Q: A tryptophan sits on a strand of the target, a FAS1-like dehydratase domain-containing protein from Actinomycetes, and a minibinder lies against it.

Target: MAAAPVRATEPAALRRELRALVGTVSAPRTRPVLASDVHRFRLATAAGGGAGSTDPTVVPAVGSVVPPTFFCPDPLVAAEALGLPRPRPLSRTIDGGSQWQVVRPVRVGDTLTLVARIAAITPRTTADGRPMVLTVIEVLAWNQDGHQVGVARGTSVSYEERVS

Starting binder: MKTFRFTQLDIYTPPLTGGEREFDIKAKTKEEALEKAKEKGFELLHKLNPNSFLMLKKTEDDVEVVTVRVEEIN

Predicted structure:
Amino acid sequence: MAAAPVRATEPAALRRELRALVGTVSAPRTRPVLASDVHRFRLATAAGGGAGSTDPTVVPAVGSVVPPTFFCPDPLVAAEALGLPRPRPLSRTIDGGSQWQVVRPVRVGDTLTLVARIAAITPRTTADGRPMVLTVIEVLAWNQDGHQVGVARGTSVSYEERVS
Amino acid sequence: MKTFRFTQLDIYTPPLTGGEREFDIKAKTKEEALEKAKEKGFELLHKLNPNSFLMLKKTEDDVEVVTVRVEEIN
């Protein structure tokens, strides 16, 4: 096992490598908020048992407010699409959850610019003493007027699997 | 020669790190002013509109994405 390609088992070297990743920023990506995309999003979330009060088969009008998580429904996936995949420093890596700060409504007809950023990497220990690393990736979004509309945060949990 | 005022809006969460920061750059054009901003640690990432830009704010230990409004003031 130690003959593998990396010296990731050395704790200090691993911490230095991870610290160097904090503040990594993706290239920006700009896209319009299309009625068709919002419509498709509403249909997909209604099929999954979403609690929408609006008939999802109705195409949203220009200027109508979109669902609050539309700009970034899955921040770890979105960050990967922006070219910033989560680090996988240990043997197992899982999605530790998402949260959103919605600053300003997004409307059909807006143009959004998204940027992903590695915001934090925090070493931890599991309850039974195994190494663990938490990575927080932020996906930030701004509209065409230069106003921030929100931040989506994904937490990635990487840990050493129990022996064998 | 014109004077361009850069107003940083701190978009780094949490709110306790918020605040505006201003500085002026003399340049012939807005584009030249944006290039000169690198000397103050602000690198252009993306233009949101004619007056607002995403910039990388580089500090000793971190790189942040901030919104900067750039206005000609003379």

How is each swap in the binder judged?

A: Each mutant is compared with the incumbent, the best design so far. All structures and outcomes here are computed predictions, with nothing measured in an assay.

Q: What does Leu56Met do?

A: It comes out level. On the binder's fourth strand, methionine rests against target Val25 as leucine does, and binder Val63 also reaches that valine. The starting design stays.

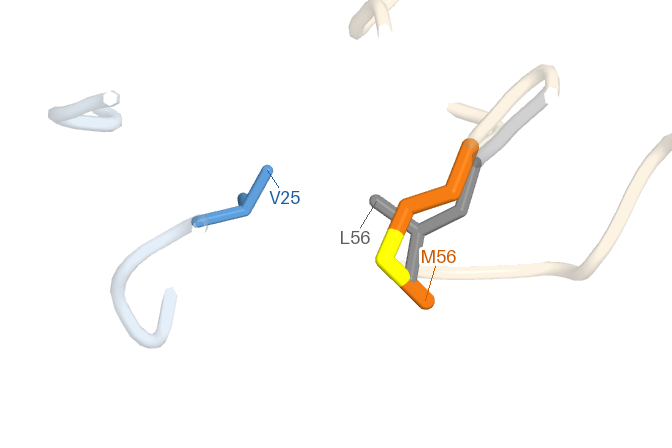
Leu56Met beside target Val25, with the old side chain gray, the new one orange and target residues blue. Dashes in these pictures mark polar contacts in a single prediction; some don't hold up in repeat predictions, and the text doesn't count them.

Q: And Leu56Phe?

A: That comes out behind in the prediction. The ring still meets target Val25, but binder Leu45 loses target Val115, so the extra bulk may disturb neighboring packing.

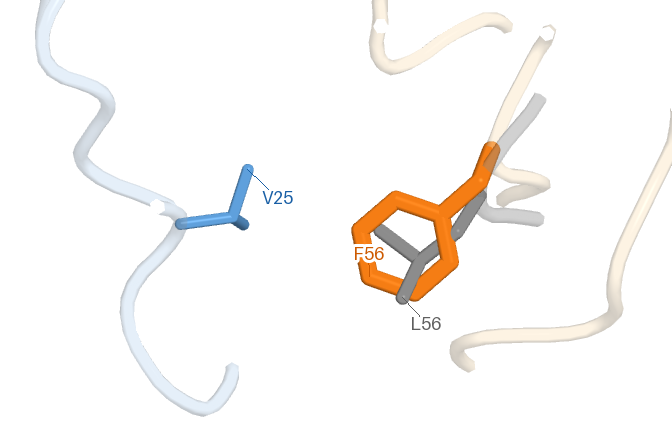
Leu56Phe with target Val25.

Q: What about Val65Leu, on the fifth strand?

A: The prediction puts it behind. Valine touches target Val25 and Trp142; leucine keeps the tryptophan but trades Val25 for Val115. The shorter, strand-favoring valine probably fits better.

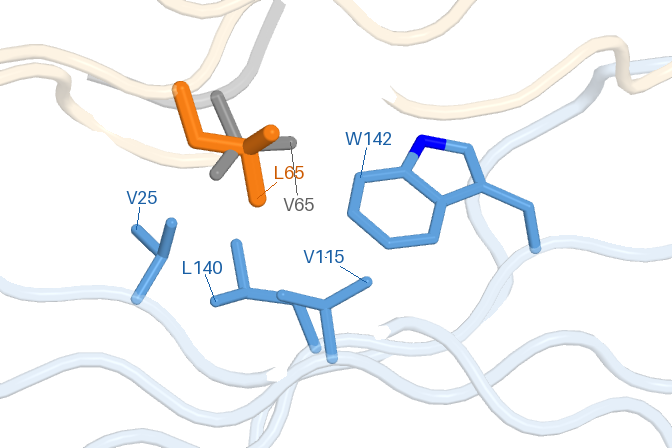
Val65Leu among target Val25, Val115, Leu140 and Trp142.

Q: How does Leu54Phe + Asp62Val fare?

A: It falls far behind, and the binder cannot be placed reliably. In the incumbent, Leu54 lies against target Trp142 and Asp62 forms a salt bridge with target Arg117. Crowding the tryptophan, losing the charge pair, or both could be responsible.

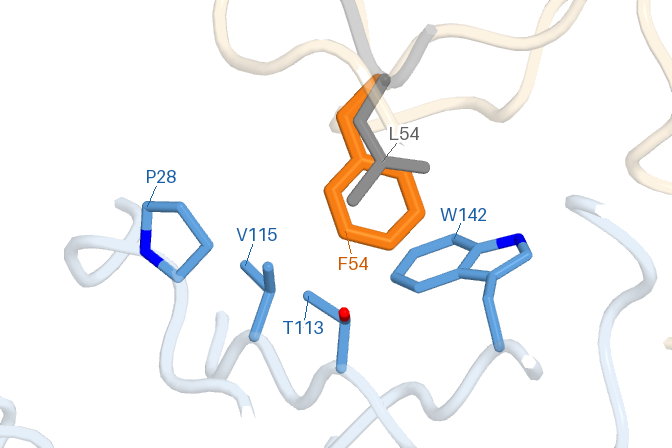
Leu54Phe with target Pro28, Thr113, Val115 and Trp142.

Q: And Leu45Tyr, on the third strand?

A: The prediction is about even, so the incumbent stays. Tyrosine keeps leucine's contacts with target Pro28 and Val115, adds Val25 and hydrogen-bonds to the Ser26 backbone. However, binder His46 loses target Thr30 and Thr113, and binder Leu56 loses Val25, perhaps cancelling the gains.

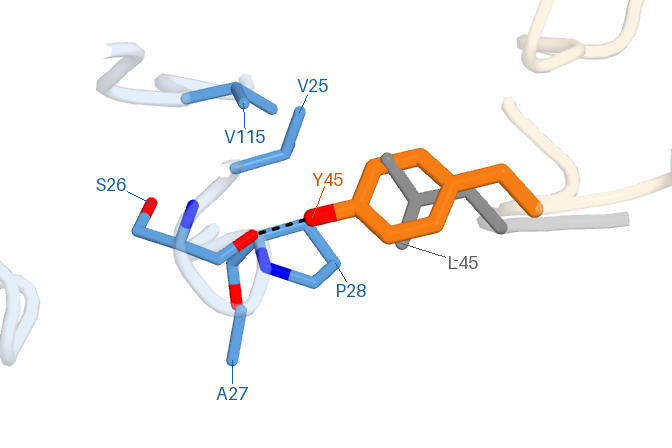
Leu45Tyr near target Val25, Ser26, Pro28 and Val115.

Q: What happens with Ile11Gln + Leu48Ile?

A: This mutant comes out ahead and becomes the incumbent. In a binder loop, Ile11 only grazes target Gln148, and glutamine finds no lasting partner. On the third strand, Ile48 keeps target Trp142 and Gly146 while exchanging Thr113 for Gln144. Isoleucine may fit that loop better, or glutamine may suit an exposed spot; their effects are not separated.

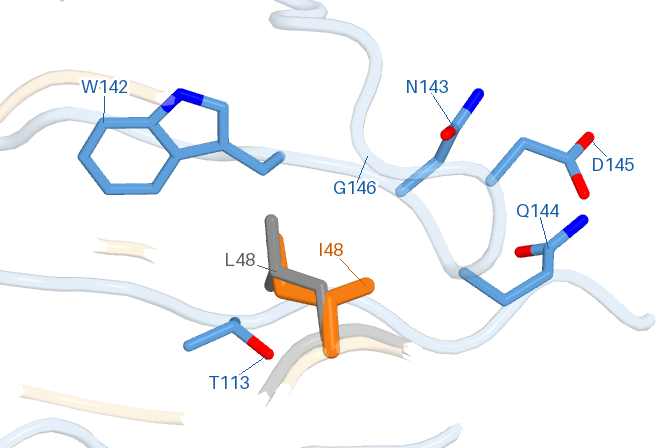
Leu48Ile with target Thr113, Trp142, Gln144 and Gly146.

Q: What does Leu54Lys give?

A: It lands far behind, with no dependable binding arrangement predicted. Leucine offers target Trp142 a nonpolar surface, and lysine probably brings a charge where it is costly to bury.

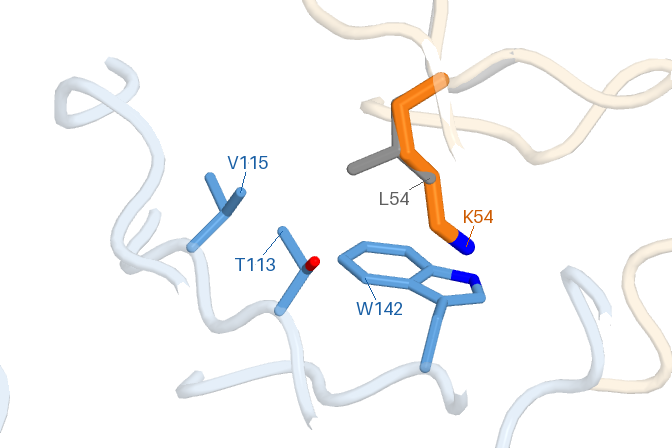
Leu54Lys laid onto the earlier design's pose, with target Thr113, Val115 and Trp142.

Q: And Tyr12Asn + Val63Leu?

A: The pair comes out behind. Tyr12, in the binder loop, lies against target Gln101 and Val103, whereas asparagine merely brushes Val103 and Gln148. On the fifth strand, Leu63 keeps the backbone hydrogen bond to target Arg117 but loses valine's contact with Gly23. Either loss of packing could matter.

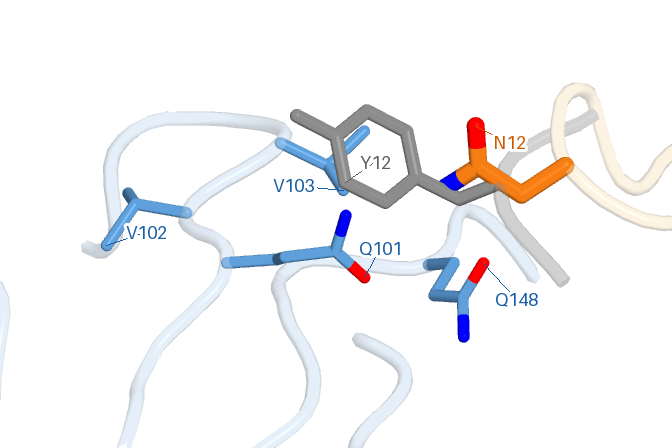
Tyr12Asn near target Gln101, Val103 and Gln148.

Q: How about Tyr12Leu + Leu45Phe?

A: Ahead in the prediction, it takes over as incumbent. Leu12 keeps target Val103 but gives up Gln101. Phe45 spans target Val25, Pro28 and Val115, although binder Leu56 loses Val25 and binder His46 loses its hydrogen bond to target Thr30. A ring plausibly suits that nonpolar patch, but tyrosine there only ties, so Phe45 cannot take sole credit.

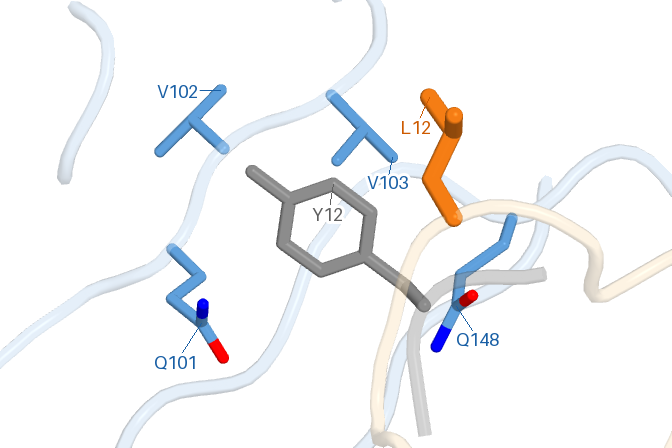
Tyr12Leu near target Gln101, Val103 and Gln148.

Q: What does Glu31Lys do?

A: It makes no clear difference and is not kept. Neither side chain on the binder's helix holds a contact with the target, which probably explains why reversing the charge matters so little.

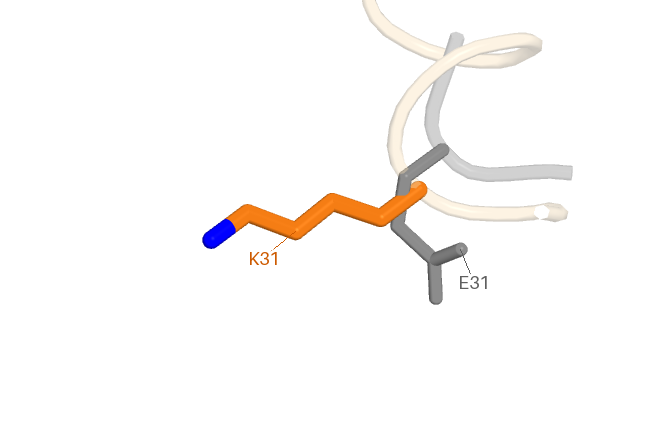
Glu31Lys, with no target residue close enough to draw.

Q: And Glu22Leu?

A: The result is a tie, leaving the incumbent in place. This second-strand position engages the target with neither residue, so the added hydrophobic surface has no partner there.

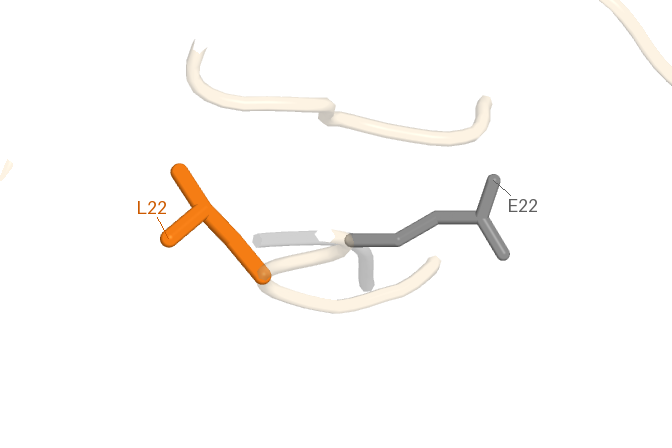
Glu22Leu, with no target residue within drawing range.

Q: What about Thr67Ser, on the fifth strand?

A: Serine comes out ahead and is carried forward. Threonine hydrogen-bonds to target Trp142 and touches Gly146; serine instead rests against Trp142 and bonds to the Gly146 backbone. Binder Asp10 and Gln11 now engage target Gln148, and binder Ser52 bonds to the backbone of target Asp145, though Ile48 loses Trp142. Removing a methyl group may let the binder settle closer to this loop.

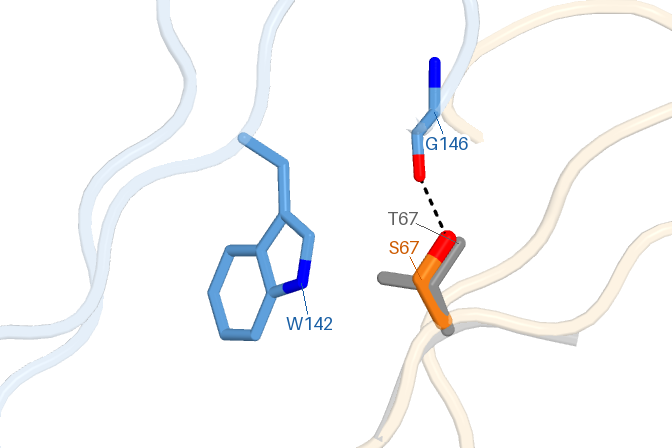
Thr67Ser with target Trp142 and Gly146.

Q: How does Leu9Met + Leu12Ala fare?

A: It finishes level and is set aside. Loop residue 9 shifts from target Gly146 to His147. Leu12 by now touches target Gln101, Val103, Gln148 and Val151; alanine keeps only Gln101 and the backbone hydrogen bond to Gln148. Binder Asp10 loses Trp142 and Gln148, and Gln11 loses Gln148. These losses leave the tie unexplained.

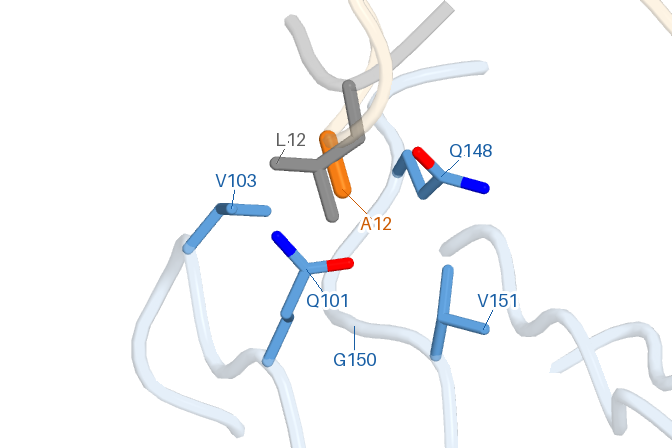
Leu12Ala with target Gln101, Val103, Gln148 and Val151.

Q: And Glu64Tyr?

A: The prediction places it ahead, making it the incumbent. This fifth-strand glutamate only skims target Arg117, and tyrosine has no persistent target contact. Elsewhere, binder Asp10 and Ile48 gain packing against target Trp142 and binder Val65 reaches Leu140, while Leu9 loses Gly146. The benefit looks indirect, perhaps because tyrosine steadies the strand.

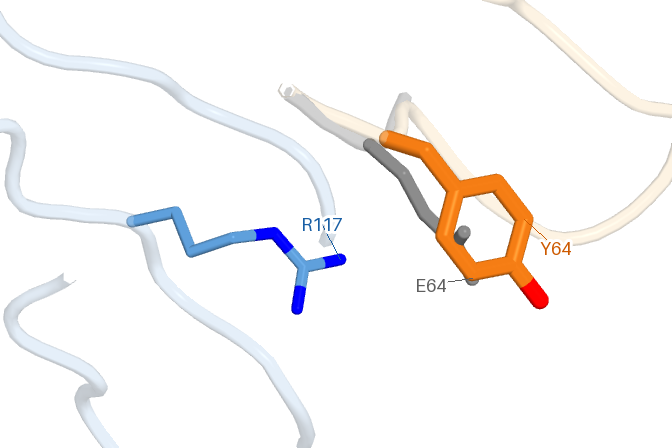
Glu64Tyr with target Arg117.

Q: What does Phe45Ala + Leu54Met give?

A: It comes out behind. Alanine abandons target Val25, Pro28 and Val115. Met54 keeps Trp142 and extends to Pro28 and Val115, apparently filling some of the vacated space without making up for the ring. Binder Val65 also loses target Leu140.

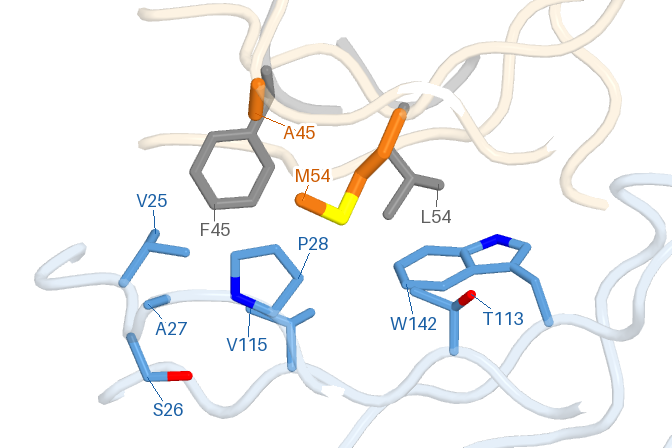
Phe45Ala + Leu54Met with target Val25, Pro28, Val115 and Trp142.

Q: And Phe45Met + Ser67Phe?

A: This mutant drops far behind. Met45 retains the ring's target partners, and binder Leu56 and Val65 gain Val25 and Val115, respectively. Phe67 touches target Trp142 and Gly146 but cannot make serine's hydrogen bond. Binder Asp10 loses its packing against Trp142 and Gln148, and Gln11 its bond to Gln148. Bulk at 67 is the likelier cause, though neither swap appears alone.

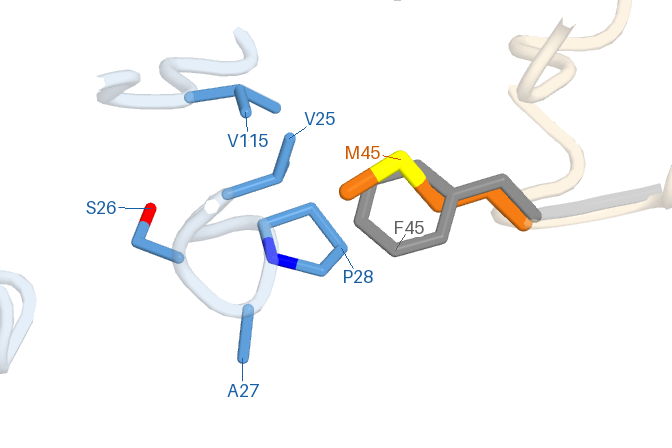
Phe45Met near target Val25, Pro28 and Val115.

Q: Which design is best overall?

A: The incumbent carrying Ile11Gln + Tyr12Leu + Leu45Phe + Leu48Ile + Glu64Tyr + Thr67Ser. It comes out far ahead of the start, with a confidently predicted interface.

Final binder: MKTFRFTQLDQLTPPLTGGEREFDIKAKTKEEALEKAKEKGFELFHKINPNSFLMLKKTEDDVYVVSVRVEEIN

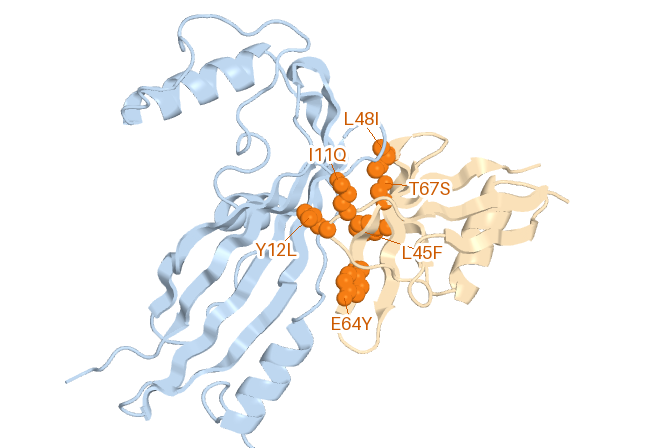
The final complex, with the target pale blue, the binder pale orange and side chains that differ from the start as orange spheres.

Q: What does this target want from a binder?

A: The predictions favor compact nonpolar side chains around target Trp142, supplied by binder Ile48, Leu54 and Val65, and a large hydrophobic residue such as Phe45 across target Val25, Pro28 and Val115. At 67 they favor a small hydroxyl-bearing residue that can bond to the backbone of target Gly146.

Polar contacts frame this core. Binder Asn49 and Ser52 bond to the backbone of target Gln144 and Asp145, and binder residues 10 to 12 engage Gln148, with Leu12 also covering Val103. Binder Asp62 and the Val63 backbone hold target Arg117. Tyrosine at 64 is favored despite lacking a direct contact.

The predictions argue against lysine at 54, phenylalanine at 56 and leucine at 65. Less certainly, since these come from paired swaps, they discourage a ring at 54 or 67, alanine at 45, asparagine at 12, leucine at 63 and removing the charge at 62.